Tuning a minibinder against a Chloroflexota amidohydrolase-related domain-containing protein

The target sequence, which may be one domain of this protein: MVIDFHTHIFPPQIKKNRRKYIDSDPCFAILYSEKDAKLATADELIDSMDKAGIGISVIANYGWTTHELCVETNDYILESIARYPDRLVGFCAVQPNSCEAAITEIERCARGGIKGVGELRPDMQLFDFSDGEIMEPLIETVRKHKLILLTHASEPVGHGYPGKGSITPDVLYPFITSFPDLTIVCAHWGGGLPFYALMPEVKEAMRNVFFDTAASPFLYTPQVYSQVIQLVGADRILFGTDYPLLAQSRLLEEINSADLPEEARELILSGNARRLLGIET

The starting minibinder, 71 residues long: SLKERLKALIKEIMRIAKRSKNPTQKRAIIQALEAFLAIVNKTDDEKIIEFFLKFFERLYKRFKKKKSFFS

Backbone model:
Amino acid sequence: MVIDFHTHIFPPQIKKNRRKYIDSDPCFAILYSEKDAKLATADELIDSMDKAGIGISVIANYGWTTHELCVETNDYILESIARYPDRLVGFCAVQPNSCEAAITEIERCARGGIKGVGELRPDMQLFDFSDGEIMEPLIETVRKHKLILLTHASEPVGHGYPGKGSITPDVLYPFITSFPDLTIVCAHWGGGLPFYALMPEVKEAMRNVFFDTAASPFLYTPQVYSQVIQLVGADRILFGTDYPLLAQSRLLEEINSADLPEEARELILSGNARRLLGIET
Amino acid sequence: SLKERLKALIKEIMRIAKRSKNPTQKRAIIQALEAFLAIVNKTDDEKIIEFFLKFFERLYKRFKKKKSFFS
């Protein structure tokens, strides 16, 4: 059973009224102002999963600037996992600057069956992972409910593009070391953080850190799979597509074409996600 | 007005951010602040303006205490 650890859906009212939300939320405006930027509903994601042969998808939320938009879109995540309980696993959005309201929202979503918080975007939501006043109570709540934290990540080098951001390895590493018992998924190959696993202290610090493959064809050559496996182990890599940015079948074809040991492929496509999400098969 | 106060605060934070020695962080923060300013320029919604003003006032205070991610 293939598990896609990184997808995005939007409620129909946002998809139908995109301009309204572009005009009210800066993160959404940065990512979705281009006319060919795609939005998908839960039903469209299910259709994509059926066509690609994907059994389960994690539906991450976005780095909404306002608490109100986090709640609105979390309601859709909760509705979607209730409608497709065998197909969808939900992660909720929060704005950490909302302090107690963010904590209350995580608790509400946890009671509704969410399994993580993400995709966080500190640079666009304008919070700092190093701000202990904001982060310590929030992370305490995340740990209490055994939730996974999914954060955006990006490379400090290469060309700029809308939404690349600044959540680079030097931002991620202090956060990881501050919360060593937290399960953290660094999206998009961690912005290159795995390449520092040649440093023994960095490899040890990342013992509870995972990396997803989301957007990989736009970022790296296919050699990234074998290279990162050698550096951090296949047990630290999660198949994720970033649907609808990429078709789920396209990324699945890429990893199936990679010359990887079958055991490594099984972990990346299924085993690691099953372990993290508590899914028995 | 609250709108003009908010625009002035965003522009001040943007001015400080432009002095950052970290080019990746500078680019990302400027992009975000420009998106905020564009929204503020277009909106008549007082609730959005009040929320953003509170948000940016808090951010600016943290910067002054040397907990700013701009430094």
């Amino acid at each position: 059973m293939v598990i896609d650890f990184h997808t995005h859906i939007f409620p129909p009212q946002i998809k139908k009224n995109r301009r309204k939300y572009i005009d009210s939320d800066p993160c959404f405006a940065i990512l979705y102002s281009e006319k060919d930027a795609k939005l998908a509903t839960a039903d469209e994601l299910i259709d994509s999963m059926d066509k690609a042969g994907i059994g389960i998808s994690v539906i991450a939320n976005y780095g909404w600037t306002t608490h109100e938009l986090c709640v609105e879109t979390n309601d859709y995540i909760l509705e979607s996992i209730a409608r497709y309980p065998d197909r969808l696993v939900g992660f909720c959005a929060v704005q950490p600057n909302s302090c107690e309201a963010a904590i209350t929202e995580i608790e509400r979503c946890a009671r509704g069956g969410i399994k993580g918080v993400g995709e966080l975007r500190p640079d666009m939501q304008l919070f700092d992972f190093s701000d202990g006043e904001i982060m310590e109570p929030l992370i305490e709540t995340v740990r209490k409910h055994k939730l996974i934290l999914l954060t955006h990540a990006s490379e400090p080098v290469g060309h700029g593009y809308p939404g690349k951001g600044s959540i680079t390895p030097d931002v991620l590493y202090p956060f990881i070391t501050s919360f060593p018992d937290l399960t953290i998924v660094c999206a998009h190959w961690g912005g290159g953080l795995p390449f520092y696993a040649l440093m023994p202290e960095v490899k040890e610090a990342m013992r509870n850190v995972f990396f997803d493959t989301a957007a990989s064809p736009f970022l790296y050559t296919p050699q990234v799979y074998s290279q990162v496996i050698q550096l951090v182990g296949a047990d630290r890599i999660l198949f994720g597509t970033d649907y609808p940015l990429l078709a789920q079948s396209r990324l699945l074809e890429e990893i199936n074409s990679a010359d990887l040991p079958e055991e490594a492929r099984e972990l990346i496509l299924s085993g690691n996600a099953r372990r993290l999400l508590g899914i028995e098969t | 007005s609250l709108k003009e106060r908010l625009k002035a605060l965003i522009k001040e934070i943007m001015r400080i951010a432009k002095r950052s020695k970290n080019p990746t962080q500078k680019r990302a923060i400027i992009q975000a602040l420009e998106a905020f300013l564009a929204i503020v320029n277009k909106t008549d919604d007082e609730k959005i303006i009040e929320f953003f003003l509170k948000f940016f006032e808090r951010l600016y205070k943290r910067f002054k205490k040397k907990k700013s991610f701009f430094s």

The binder meets the target mainly through its second and third helices. Helix 2 lies across target D23 to P26 and I30, and reaches a loop at G165 and S166. Helix 3 touches target T66, N97 and the acidic D131, and both helices bring nonpolar side chains against target L126.

Nothing here is measured: every structure and every effect on binding is a model's prediction. Each step mutates the binder and is compared with the baseline, the best design so far.

Does A32→V improve predicted binding to the target? Yes, it is an improvement. The alanine, on helix 2, only grazes target P26, I30 and D123, whereas valine rests against target M124 and L126. Its extra methyl groups probably fill space beside these nonpolar side chains that alanine leaves empty. V32 joins the baseline.

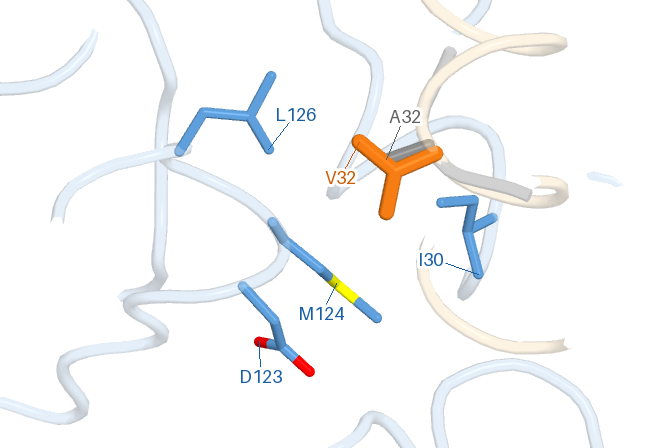
A32→V with target I30, D123, M124 and L126, showing the old side chain in gray, the new one in orange and target residues in blue. Here and below, any dashes link polar atoms that lie close in one sampled model; a bond that most other predictions lack is treated as absent in the text.

Will A35→L/F55→I/R58→M let the binder engage the target more strongly? No, far less strongly, the model predicts. In the baseline, binder A35 sits against target P26 and I30, and binder F55 against target N97, Q125 and L126. Binder R58 forms salt bridges with target D131 and E133 and touches I134. The variant cannot be placed reliably on the target, so its contacts are unknown. Crowding, lost aromatic packing and lost charge pairing are all possible causes. The baseline stays.

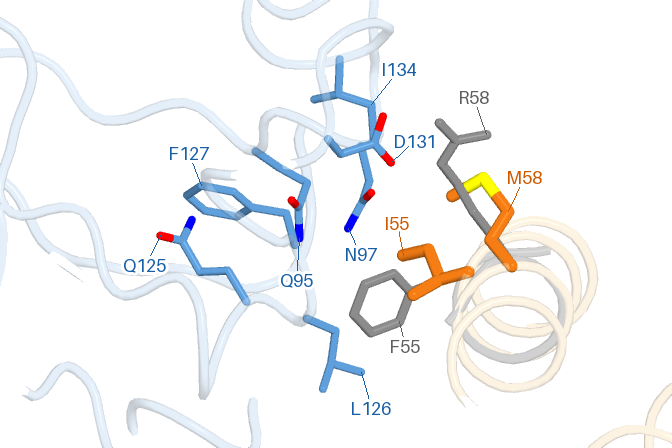
F55→I and R58→M, with target residues including N97, Q125, L126, D131 and I134.

Does R27→E enhance binding? No, predicted binding is essentially unaltered. Binder R27, on helix 2, touches target G160 and lies near the similarly positive target K164. Glutamate removes that repulsion but only brushes G160. Elsewhere, binder Q31 gains a hydrogen bond to the backbone of target G163, and binder R62 meets target D128. These changes bring no clear net benefit, and the mutation is dropped.

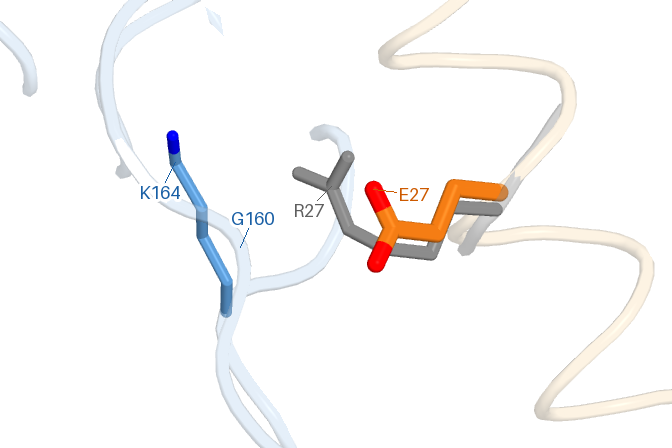
R27→E with target G160 and K164.

Does V32→R weaken or strengthen predicted binding? It weakens it greatly. The baseline valine fits against target M124 and L126, while with arginine the model finds no dependable bound arrangement. A long, charged side chain is probably hard to accommodate here, since it needs more room and would give up water for nonpolar neighbours. V32 stays.

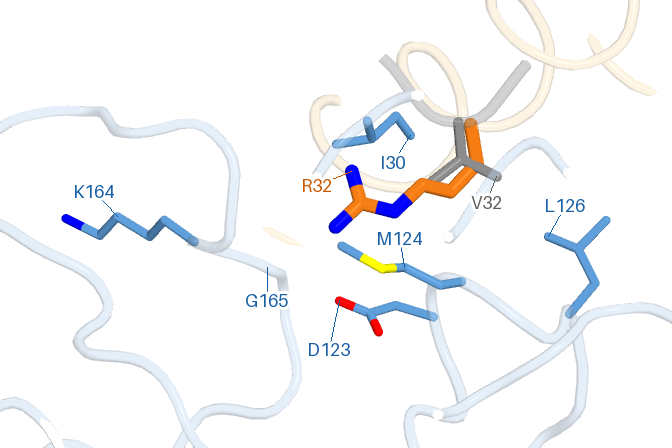
V32→R, with target residues including I30, D123, M124 and L126.

Is the predicted effect of A28→V on affinity enhancing, neutral or detrimental? Enhancing. Valine keeps this helix 2 position against target G165 and S166 and also reaches D123. Binder V32, F51 and R62 gain contact with target I30, T66 and I134, respectively, and binder R27 no longer sits so close to the charge of target K164. The fuller packing seems to outweigh the loss of binder T24's hydrogen bond to the target P156 backbone and binder R58's salt bridge to target D131. V28 is carried forward.

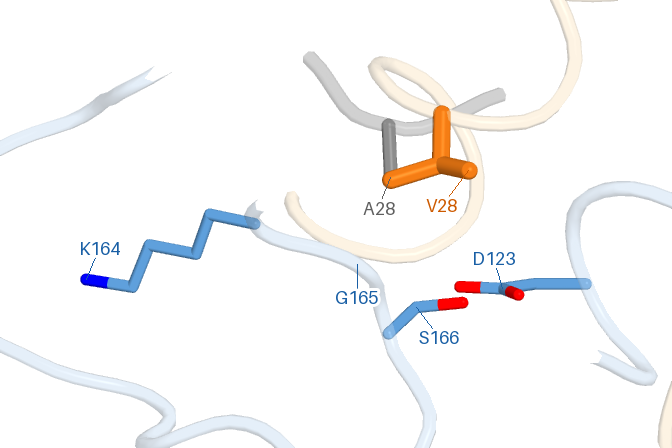
A28→V with target D123, K164, G165 and S166.

Does R27→Q/R58→Q represent an improvement? No, modelled binding is neither better nor worse. Binder position 27 gives up its faint contact with target K164 and G165. Binder position 58, on helix 3, loses a hydrogen bond to the backbone of target N97 and now just skims that residue. With some packing gained and lost elsewhere, neither arginine appears essential in this baseline, which remains in place.

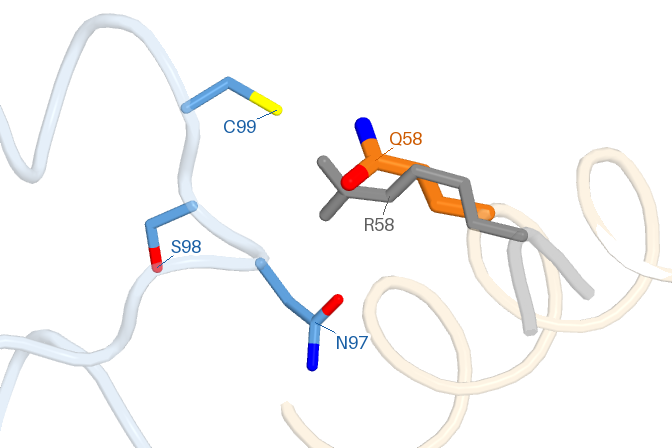
R58→Q with target N97, S98 and C99.

Will I29→V/Q31→M/F70→H make the binder hold the target more strongly? No, about as strongly in the prediction. Shortening binder I29 removes a marginal contact with target L126. Methionine at binder position 31 lies against target I30, as glutamine does, and binder loop position 70 has no lasting contact with either side chain. The interface changes little, and none of these mutations is kept.

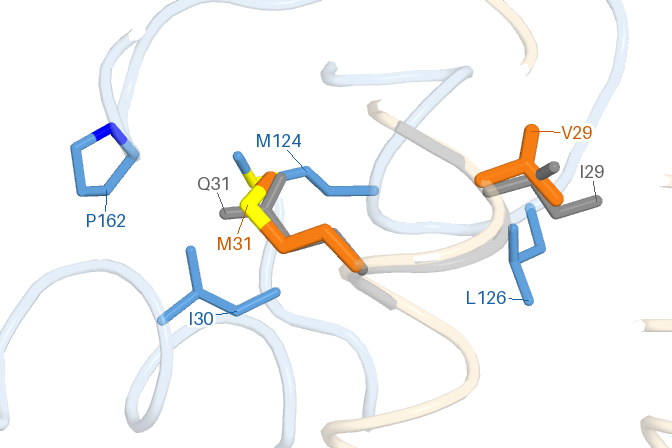
Q31→M and I29→V with target I30, M124, L126 and P162.

Does L59→V enhance binding? No, computed binding is about the same. The helix 3 leucine leans on target L126, which the shorter valine scarcely reaches. Other binder side chains also cover L126, which may explain why the trimming costs so little. The baseline keeps L59.

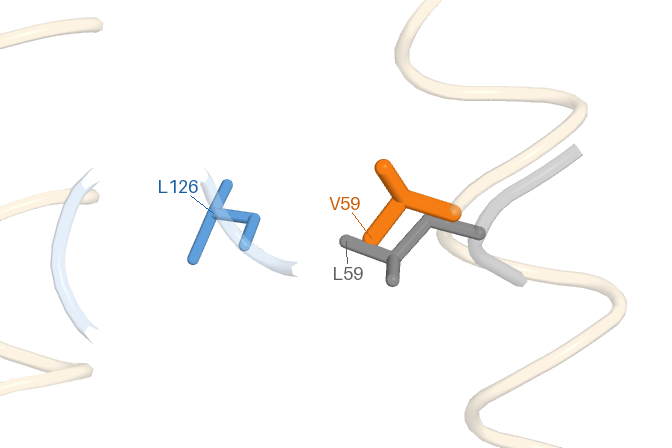
L59→V with target L126.

Does A35→V weaken or strengthen binding? Neither; the prediction holds steady. Alanine and valine both contact target P26 and I30 from helix 2. There seems to be room for a slightly larger side chain, but it finds no new partner, unlike the valines at binder positions 28 and 32. A35 stays.

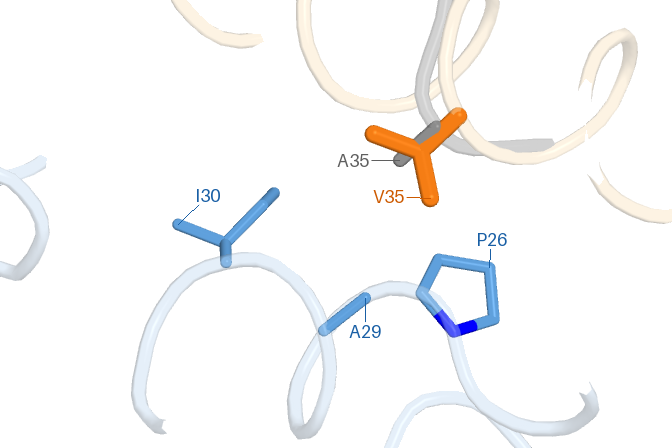
A35→V with target P26, A29 and I30.

Is F51→Q/K66→R enhancing, neutral or detrimental for predicted affinity? Enhancing, by a large margin. Binder K66, in the loop after helix 3, has no persistent contact, but arginine forms salt bridges with target D128 and D131 and a hydrogen bond with S130. Its broad guanidinium group can engage several oxygen atoms at once, which suits this acidic loop. On helix 3, Q51 lies against target E68 where F51 meets target T66. Binder F55 also gains target Q95, while binder V32 loses target I30. The arginine is a plausible source of the gain, but neither mutation is tested alone. Both enter the baseline.

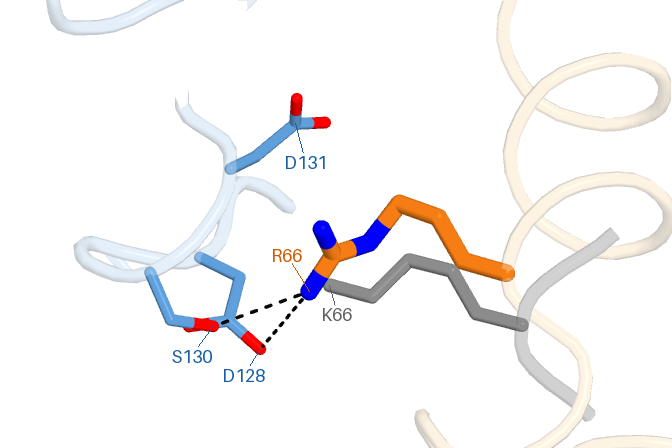
K66→R with target D128, S130 and D131.

Does I39→W/F52→H/R66→Y improve binding? No, the model predicts a large regression. Binder I39, on helix 2, spans target D23 to P26. Tryptophan hydrogen-bonds to the D23 backbone but covers only D23 and S24, and binder K42 loses its salt bridge to target D23. Binder H52 sits more firmly against target T66 than F52 does, but Y66 keeps none of the arginine's links to the acidic loop. Losses at either patch could account for the result, and the variant is discarded.

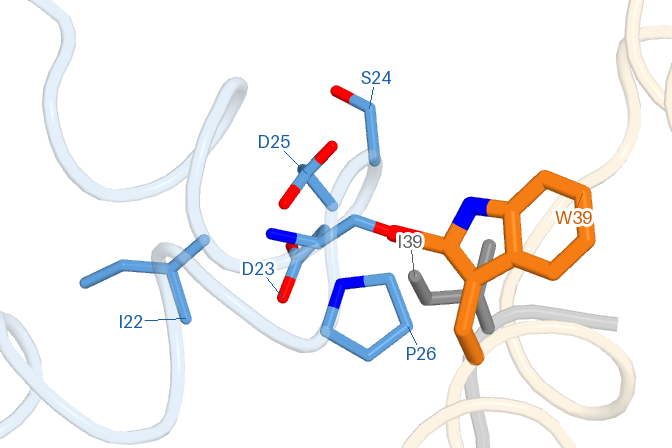
I39→W with target I22, D23, S24, D25 and P26.

Will F55→L let the binder engage the target more strongly? No, it is expected to bind about as strongly. The helix 3 phenylalanine touches target Q95, N97 and L126, and leucine retains only N97. Binder F52 and F69 gain contact with target T66 and L126, respectively, which may compensate, although binder I39 loses target S24. F55 is retained.

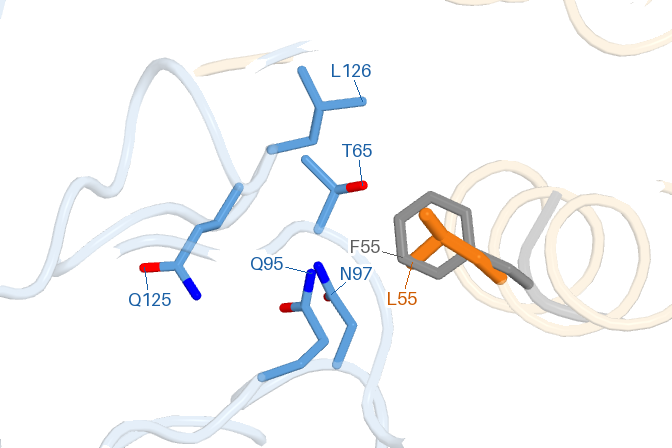
F55→L with target T65, Q95, N97, Q125 and L126.

Does T24→L/L59→V/K61→R enhance binding? Yes, it enhances predicted binding. Leucine at binder position 24, on helix 2, meets target S166 as threonine does. Binder V59 still contacts target L126, and position 61 has no stable partner before or after. Binder F63 now reaches target L126, while binder R66 settles against target D128 and lets go of S130 and D131. These contacts do not clearly explain the gain. L59→V alone is neutral on an earlier baseline, which suggests that the other mutations or the combination matter. All three are carried forward.

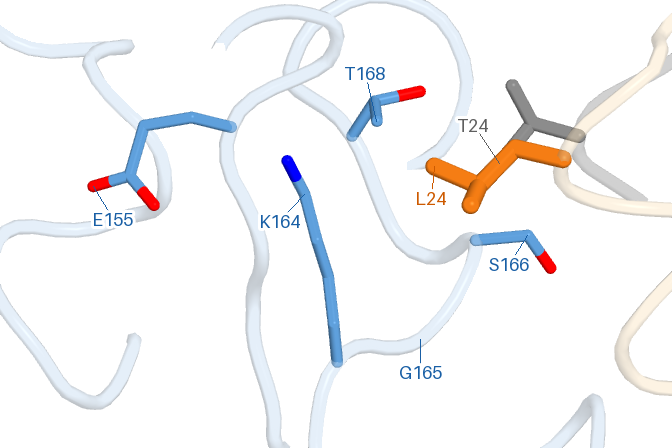
T24→L with target E155, K164, G165, S166 and T168.

Does Q25→L/F55→L/S71→N weaken or strengthen binding? Neither; modelled binding is steady. Binder L25 makes firmer contact with target S166 than glutamine does, but binder L55 keeps target Q95 while losing N97 and L126. The binder's terminal position 71 remains without a regular partner. Around target L126, binder F36 gains contact and F63 loses it. These and other shifts appear to cancel, and the baseline is unchanged.

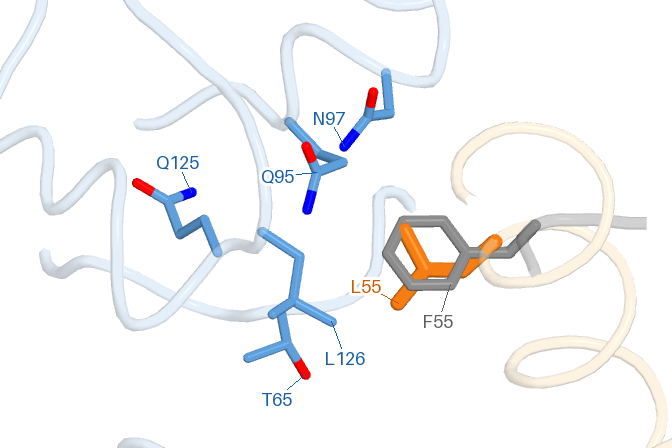
F55→L with target T65, Q95, N97, Q125 and L126.

Is V32→Y/V59→Y/F63→V enhancing, neutral or detrimental? Strongly detrimental to predicted affinity. Binder Y32 touches target I30, D123 and M124 but lacks valine's contact with L126. Binder Y59 still meets L126, whereas shrinking binder F63 to valine takes that position off it. The bulky tyrosines and the missing ring may together spoil the fit around target L126, though no single mutation can be blamed. None is kept.

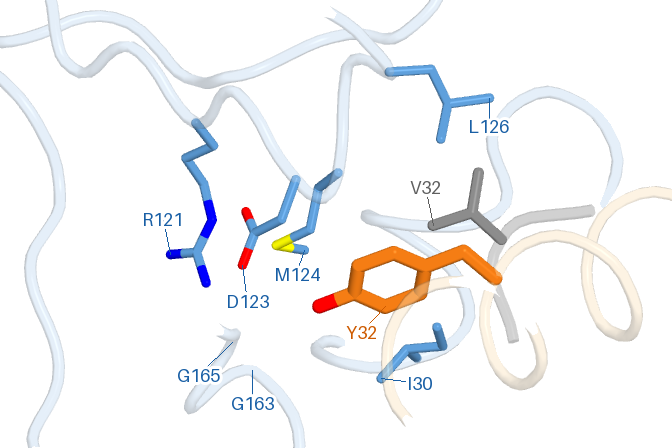
V32→Y, with target residues including I30, D123, M124 and L126.

Does I39→S/F55→M/R62→Q represent an improvement in binding? No, a regression is predicted. Binder S39 hydrogen-bonds to the backbone of target D23 and S24, but of isoleucine's packing along D23 to P26 it retains only P26. Binder M55 keeps target N97 and loses Q95 and L126. Binder R62 pairs with target D131 and E133 and rests on I134, whereas neutral glutamine merely grazes D131. Binder V59 and F63 also come away from target L126. The new hydrogen bonds apparently cannot repay the lost packing and charge pairing, so the baseline stands.

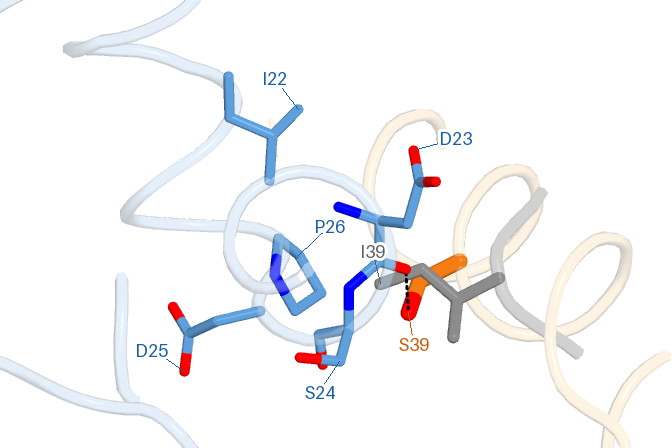
I39→S with target I22, D23, S24, D25 and P26.

The best design overall carries T24→L/A28→V/A32→V/F51→Q/L59→V/K61→R/K66→R. It is predicted to bind far better than the start, and its interface is modelled with confidence.

Its sequence: SLKERLKALIKEIMRIAKRSKNPLQKRVIIQVLEAFLAIVNKTDDEKIIEQFLKFFERVYRRFKKRKSFFS

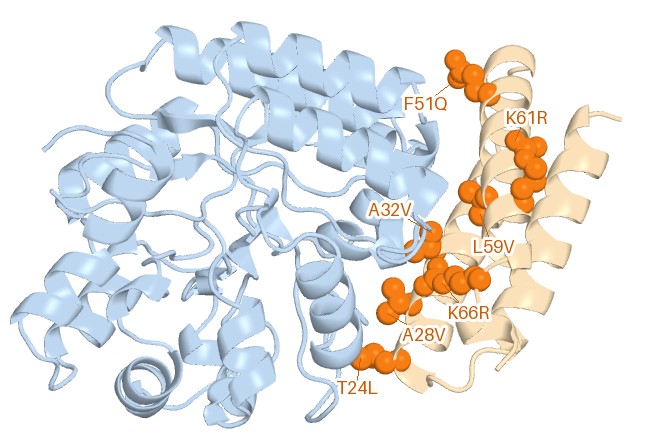
The whole final complex, with the target in pale blue, the binder in pale orange and the side chains that differ from the start as orange spheres.

Against this target, the predictions favor compact nonpolar side chains at binder positions 28 and 32, where valine helps as a single mutation in each case. V28 meets target D123 and G165, and V32 meets target M124 and L126. Binder I29, F55, F56, V59 and F63 complete a hydrophobic cluster around target L126, with leucine tolerated at 55 and either leucine or valine at 59. Near target P26, alanine or valine suits binder position 35, and I39 covers the stretch from target D23 to P26.

The predictions also favor positive charge facing the target's acidic residues: binder R62 by target D131 and E133, binder K65 by E133, binder R66 by D128 and binder K42 by D23. This advice rests on modelled contacts and combined mutations, so it is less certain. The clearest thing to avoid is arginine at binder position 32. Also disfavored, though only seen in combinations, are tyrosines in the hydrophobic cluster, a smaller residue at 63, leucine at 35, tryptophan or serine at 39, and loss of the arginine at 62 or 66.